The binder covered a patch of loops and strands in the C-terminal part of its target, a bacterial transferase hexapeptide repeat protein from Bacillota. All structures and effects described here were computed, and none was confirmed by experiment.

Target sequence: MIVGWEGKEPQLDLTVRMAENASAVGDVTAEAGVSLWYGAVVRGDISPIRIGRDTNIQDNAVIHGDPGVPTELGAQVSVGHSAVLHSCRVEDGCVIGMGAVVLKGCVIGAESMVAAGAVVAGGAIIPPGSLVVGVPGRVKRALTPEERQKLRDNAAEYLRLAAQLPQAEKRSRA

Starting minibinder: SFREILRDFSRFFMENAEMEGYDLFRDFYRKYRDKYDSKDIKDFIRQMYKLFHGSDEGVDELLR

The predicted pose of the binder on its target:
């Protein structure tokens, strides 16, 4: 569903792919190549949500935020199944693992991996190229160049998969 | 500035991926301590050390 809220309409590039039961609400901008998968909810009713090129929002992931604190995702970000992003900044090429939670004021530096089920406590500034694990999230180590490439490859794979998503009629508009 | 120190730290961190926490921060401090205001780099290291280890216990020893 694409739903306006208080005079704000989602601005989705024409190439955006959405599963039938995904939702985009209010002040949401999604650039070319973005995909929203089954049951994903991107709700920009309280604060703006911005999603960069080729980013994928997987099954049942939820993006929302607090007044005055936007949620911003860079390019080629993968947001895993059932992940929760709330008023945070995720820079280019990151993977947010399934079931992970990234809280208000966090910055996930480019080409970082947040492990499945991790909870990144509010205000944390994660250096680029980090592996983050646990509850509360800790930087465990740097990712290798090969590992960072795998994060970008994952987004590329989702871009190819998204081309095969059955499209609900007349739901995707830029 | 925090951003400049973070940029130097991030490069150092990625170049030394095999290095463990205390040694990583000690060596970073020793390499960069003369580049930045003393308070700024120490505050950065305390904050980042706590993010890596969950506490700042022992961090002051490396900042001497």
């Amino acid at each position: 569903m694409i739903v306006g809220w208080e005079g704000k309409e989602p601005q989705l590039d024409l190439t955006v792919r959405m599963a039938e039961n995904a939702s985009a609400v209010g002040d949401v901008t999604a650039e070319a190549g973005v995909s929203l998968w089954y049951g994903a909810v991107v709700r920009g009713d309280i604060s703006p949500i911005r999603i960069g090129r080729d980013t994928n929002i997987q099954d049942n992931a939820v993006i929302h935020g607090d007044p005055g604190v936007p949620t911003e995702l860079g390019a080629q970000v993968s947001v895993g199944h059932s992940a929760v992003l709330h008023s945070c900044r995720v820079e280019d090429g990151c993977v947010i693992g399934m079931g992970a939670v990234v809280l208000k004021g966090c910055v996930i530096g480019a080409e970082s991996m947040v492990a499945a089920g991790a909870v990144v406590a509010g205000g944390a500034i994660i250096p680029p190229g980090s592996l983050v694990v646990g509850v509360p999230g800790r930087v465990k180590r740097a990712l290798t160049p090969e590992e960072r490439q795998k994060l970008r490859d994952n987004a590329a794979e989702y871009l190819r998969l998204a081309a095969q998503l059955p499209q609900a009629e007349k739901r995707s508009r830029a | 500035s925090f951003r400049e120190i973070l940029r130097d730290f991030s490069r150092f961190f990625m170049e030394n991926a095999e290095m463990e926490g205390y040694d990583l921060f000690r060596d970073f401090y020793r390499k960069y301590r003369d580049k930045y205001d003393s308070k700024d780099i120490k505050d950065f290291i305390r904050q980042m050390y706590k993010l890596f280890h969950g506490s700042d216990e022992g961090v002051d020893e490396l900042l001497r």

Initially, binder helices 1 and 3 lay against a largely nonpolar surface around target Ile126, Pro127, Pro128 and Val139. Throughout, residues numbered up to 64 are the binder's, and higher numbers are the target's.

## Step 1

Given Lys50→Glu/Leu51→Trp/Phe52→Trp, binding was expected to be greatly diminished. In helix 3, Leu51 had rested on target Ile126 and Val139, and Phe52 on Val139, while Lys50 had no lasting contact. The variant could not be placed reliably, perhaps because two indole rings crowded this surface.

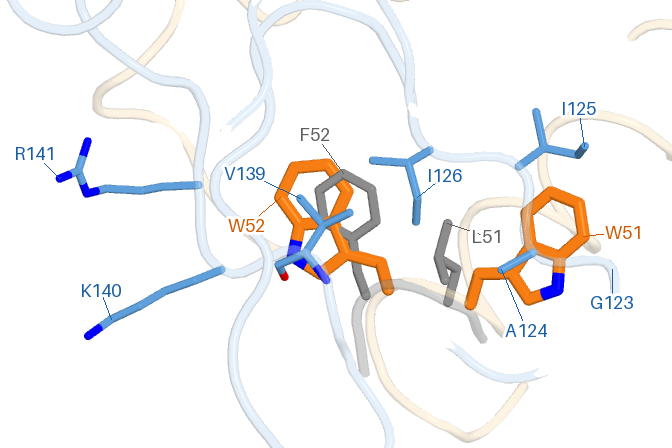
Leu51→Trp/Phe52→Trp near target Ile126 and Val139, with old side chains gray, new ones orange and target residues blue. Here and below, any dashes link polar atoms that lie close in one sampled model; only those that persist from model to model count as bonds in the text.

## Step 2

With Asp40→Glu/Leu51→Gly/His53→Leu, the binder likely ranked far below the parent sequence. Glycine removed the side chain that had met Ile126 and Val139. His53 had only grazed Arg138, and Asp40 had made no steady contact. No dependable binding mode emerged to distinguish these helix 3 changes.

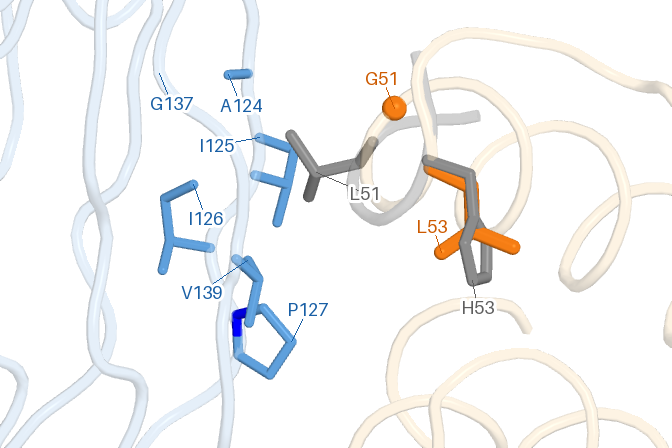
Leu51→Gly/His53→Leu, overlaid on the parent pose, near target Ile126 and Val139.

## Step 3

The Leu6→Phe/Lys50→Arg change seemed to help predicted binding. In helix 1, Leu6 had touched only Pro127, whereas Phe6 spread across Ile125, Pro127 and Pro128. An aromatic face plausibly suited these proline rings, although Arg50 also arrived and lightly brushed Arg138. Both mutations entered the parent sequence.

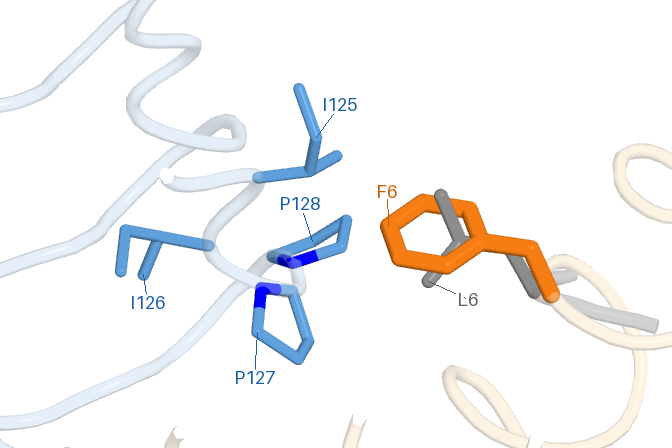
Leu6→Phe beside target Ile125, Pro127 and Pro128.

## Step 4

The predicted effect of Met14→His/Leu51→Gly/Phe52→Leu on affinity was strongly detrimental. Met14, in helix 1, had lain against Pro128 and Arg148, and the other two residues had shared Val139. Three nonpolar contacts were thus altered together, and the resulting complex was too uncertain to show which mattered.

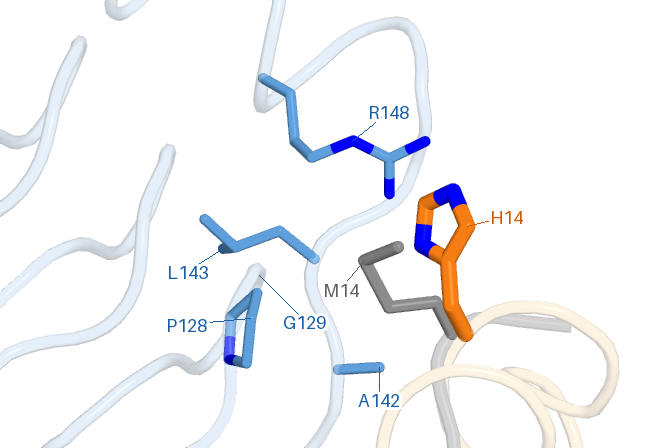
Met14→His, overlaid on the parent pose, near target Pro128 and Arg148.

## Step 5

Carrying Ser10→Asp/Phe13→Lys/Glu18→Asp, the modelled complex appeared far less stable than the parent's. Phe13 had spanned Pro127, Ser130, Val139, Arg141 and Ala142 from helix 1, with Ser10 against Pro128 and loop residue Glu18 outside the interface. No credible pose remained, possibly because charges were costly to bury at positions 10 and 13.

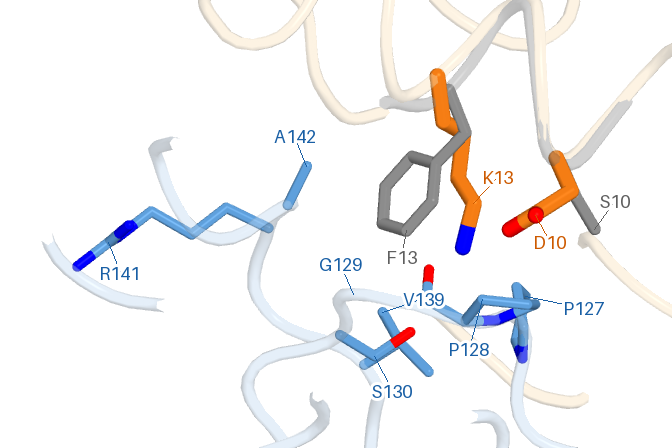
Ser10→Asp/Phe13→Lys, overlaid on the parent pose, near target Pro127, Pro128 and Val139.

## Step 6

Given Phe13→Arg/Ala17→Ile/Leu51→Met, much weaker binding was expected. Arginine replaced the broadly packed ring with a positive charge near target Arg141. Loop residue Ala17, which had skimmed Ala142 and Leu143, grew bulkier, while position 51 stayed nonpolar. The placement was unreliable, leaving loss of the ring a plausible but unisolated cause.

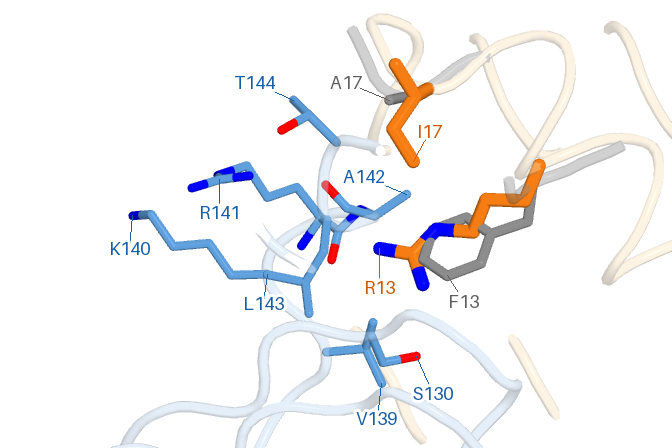
Phe13→Arg/Ala17→Ile, overlaid on the parent pose, near target Arg141, Ala142 and Leu143.

## Step 7

With Met14→His/Glu18→Lys/Leu51→Gly, the binder was predicted to rank well below the parent sequence. The methionine and leucine contacts were altered as in step 4, now with Phe52 intact and a charge reversed in the loop. Keeping Phe52 was therefore not enough to give this combination a well-defined pose.

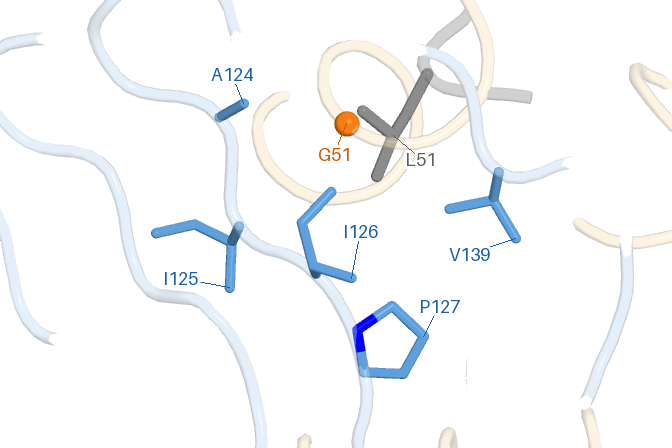
Leu51→Gly beside target Ile126 and Val139.

## Step 8

The Phe13→Tyr/Met14→Val/Leu51→Glu change seemed to hurt modelled binding severely. Tyrosine kept the ring but added a hydroxyl, valine shortened the side chain that had reached Arg148, and glutamate put a charge where leucine had met Ile126 and Val139. Any of these could have left the binder without a convincing placement.

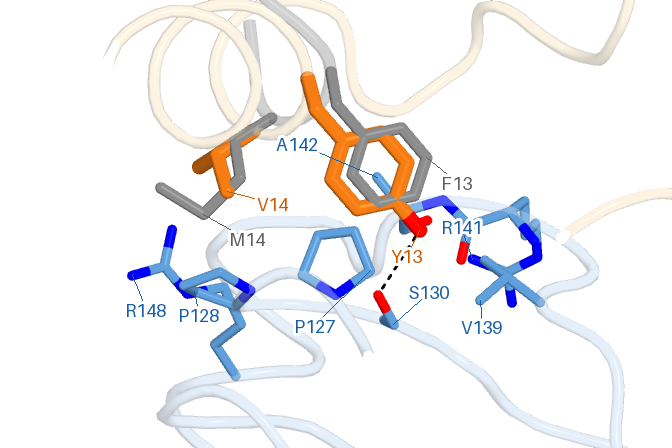
Phe13→Tyr/Met14→Val near target Pro127, Val139 and Arg148.

## Step 9

The computed effect of Phe6→Val/Phe13→Gln/Glu20→Trp on affinity was highly unfavorable. Both mutated phenylalanines had contacted Pro127, whereas loop residue Glu20 had no regular partner. The pose became uncertain, suggesting that a small branched side chain and a polar amide could not replace the two rings.

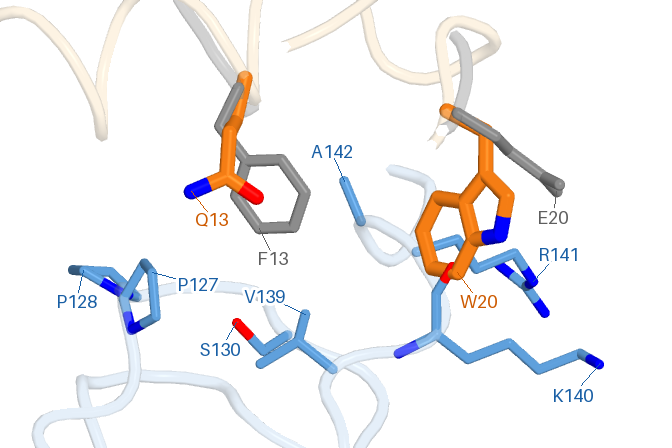
Phe13→Gln/Glu20→Trp, overlaid on the parent pose, near target Pro127, Val139 and Ala142.

## Step 10

Carrying Phe13→Leu/Glu20→Asn/Leu51→Asp, the predicted complex looked much less stable than the parent's. Leucine kept position 13 hydrophobic but offered less surface, and aspartate introduced a carboxylate where the target presented Ile126 and Val139. Without a trustworthy structure, their effects could not be separated.

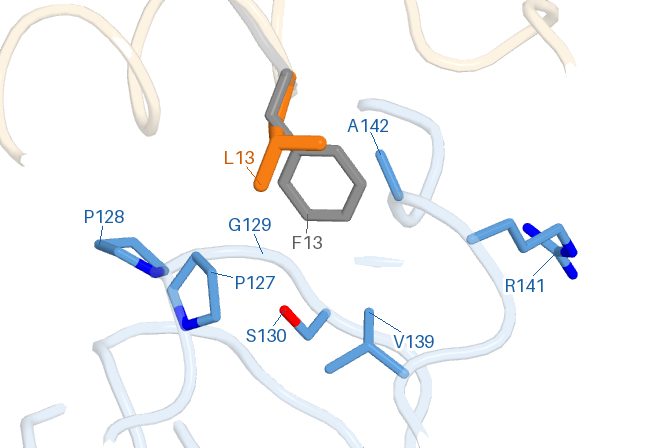
Phe13→Leu, overlaid on the parent pose, near target Pro127, Val139 and Ala142.

## Step 11

Given Phe13→Gln/Leu51→Tyr/His53→Ile, binding was expected to fall sharply. Two side chains that had covered Val139 were replaced, as was the histidine near Arg138, and no clear binding mode was found. Every variant lacking Phe13 had fared similarly, although each also carried other mutations.

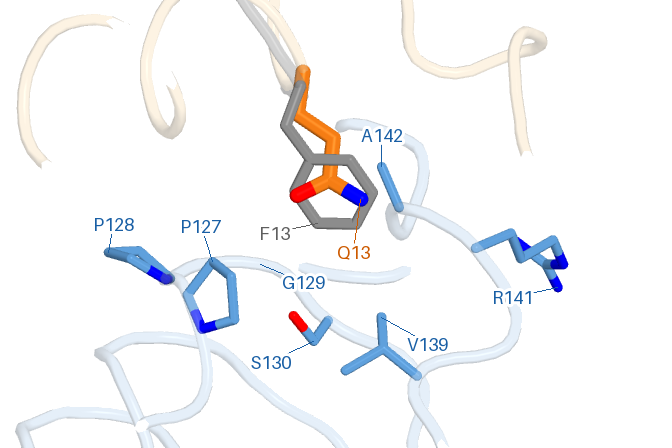
Phe13→Gln, overlaid on the parent pose, near target Pro127, Val139 and Arg141.

## Step 12

With Met14→His/Phe25→Val/Leu51→Gly, the binder likely ranked above the parent sequence. His14 hydrogen-bonded to the Pro128 backbone and touched Gly129. Gly51 traded leucine's packing for a main-chain hydrogen bond with Val139, perhaps because the absent side chain allowed a closer approach. Phe2 and Phe44 gained contact with Ile125, and Phe6 with Val107, while Phe13 lost Ser130 and Arg141.

The same His14/Gly51 pair had fared badly in steps 4 and 7, so its value depended on context. Position 25, in helix 2, had no steady target contact before or after, and the contacts did not explain the difference. All three mutations were retained.

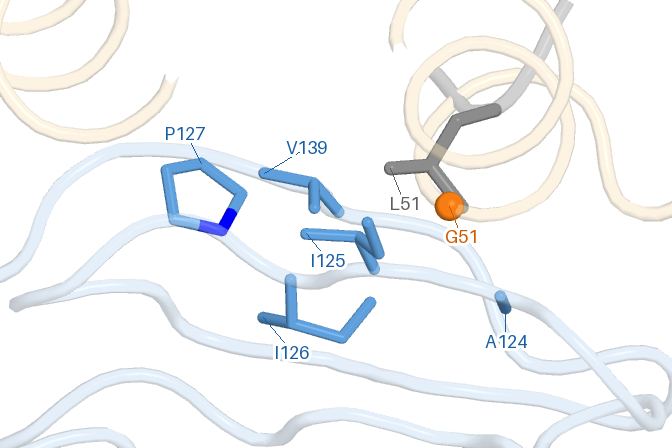
Leu51→Gly near target Ile125, Ile126 and Val139.

## Step 13

The Ser10→Tyr/Met48→Tyr/His53→Gln change seemed to impair predicted binding greatly. In the parent, Ser10 sat against Pro128, Met48 in helix 3 covered Ile125 and Pro127, and His53 formed a backbone hydrogen bond to Arg138. The variant found no secure pose, possibly because the tyrosines overfilled a close-fitting interface.

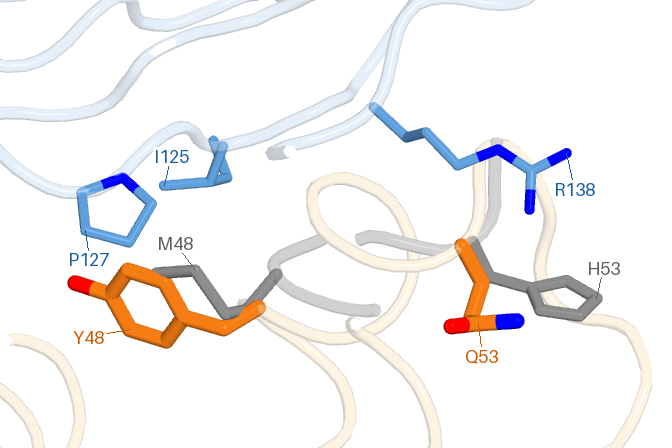
Met48→Tyr/His53→Gln near target Ile125, Pro127 and Arg138.

## Step 14

The expected effect of Ala17→Leu/Met48→Ala/His53→Lys on affinity was strongly beneficial. Leu17 packed against Ala142, which alanine had only grazed. However, Ala48 kept just a faint contact with Ile125, Lys53 gave up the hydrogen bond and merely brushed Arg138, and His14 lost Gly129. These mostly reduced contacts did not account for so large a gain, although less bulk at position 48 may have eased the fit. All three mutations were carried forward.

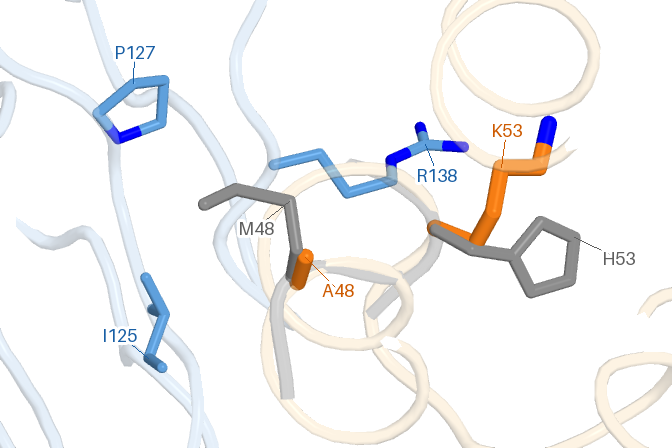
Met48→Ala/His53→Lys near target Ile125, Pro127 and Arg138.

## Step 15

Carrying Phe2→Leu/Gln47→Asp/Gly51→Ile, the modelled complex appeared far less stable than the parent's. Phe2, in helix 1, had covered Ile125. Gln47, in helix 3, had packed against Gly123 and Ile125, hydrogen-bonding to both backbones. The new pose was unresolved, but aspartate may have been too short and unable to donate that side-chain bond, and isoleucine may have obstructed the main-chain bond to Val139.

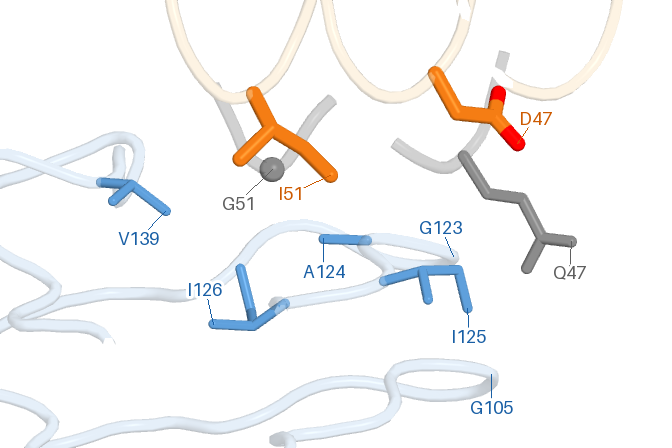
Gln47→Asp/Gly51→Ile near target Gly123, Ile125 and Val139.

## Step 16

Given Arg3→Glu/Gln47→Arg/Leu62→Ile, binding was expected to improve. In helix 1, Glu3 formed a salt bridge with target Arg89, where the like-charged Arg3 had made no steady contact. Arg47 kept glutamine's interactions and added a hydrogen bond to the Gly105 backbone, consistent with a longer donor reaching another carbonyl. Position 62, in helix 4, stayed outside the interface, and Phe6 lost Pro127. Either new polar contact could have contributed, and all three mutations were kept.

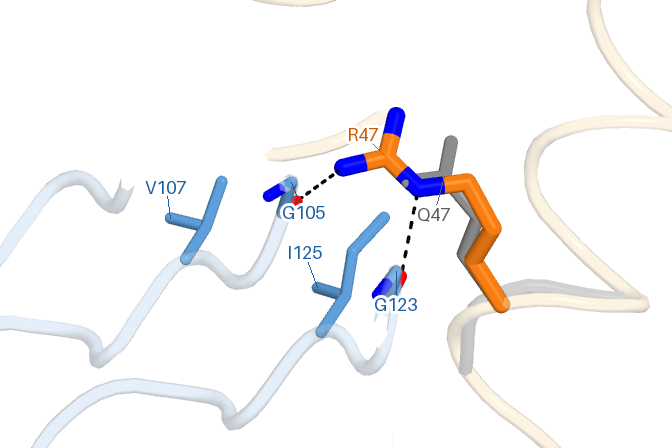
Gln47→Arg near target Gly105, Gly123 and Ile125.

## Resulting design

Step 16 gave the best design, which had a confidently modelled interface and was predicted to bind far better than the starting sequence.

Final minibinder: SFEEIFRDFSRFFHENLEMEGYDLVRDFYRKYRDKYDSKDIKDFIRRAYRGFKGSDEGVDEILR

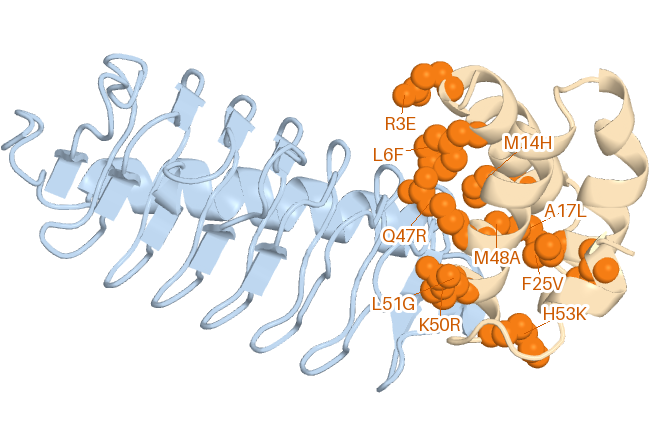
The whole final complex, with the target pale blue, the binder pale orange and side chains differing from the start as orange spheres.

The predictions favored aromatic cover over the target's nonpolar ridge: binder Phe2, Phe6 and Phe44 on Ile125, Phe9, Phe13 and Phe52 on Pro127, and Phe52 also on Val139. Around this core they favored hydrogen bonds to the target backbone, from His14 to Pro128, Arg47 to Gly105 and Gly123, and Arg50 to Gly122, together with an acidic residue at position 3 facing Arg89. Small residues suited positions 10, 48 and 51, with Gly51 bonding to the Val139 main chain, although glycine was favored only in some sequence contexts.

The predictions disfavored combinations that replaced Phe13 or Phe52, put acidic residues at positions 10, 47 or 51, or introduced large rings at 10, 48 or 51. Because mutations always came in groups, these preferences remained inferences from combinations.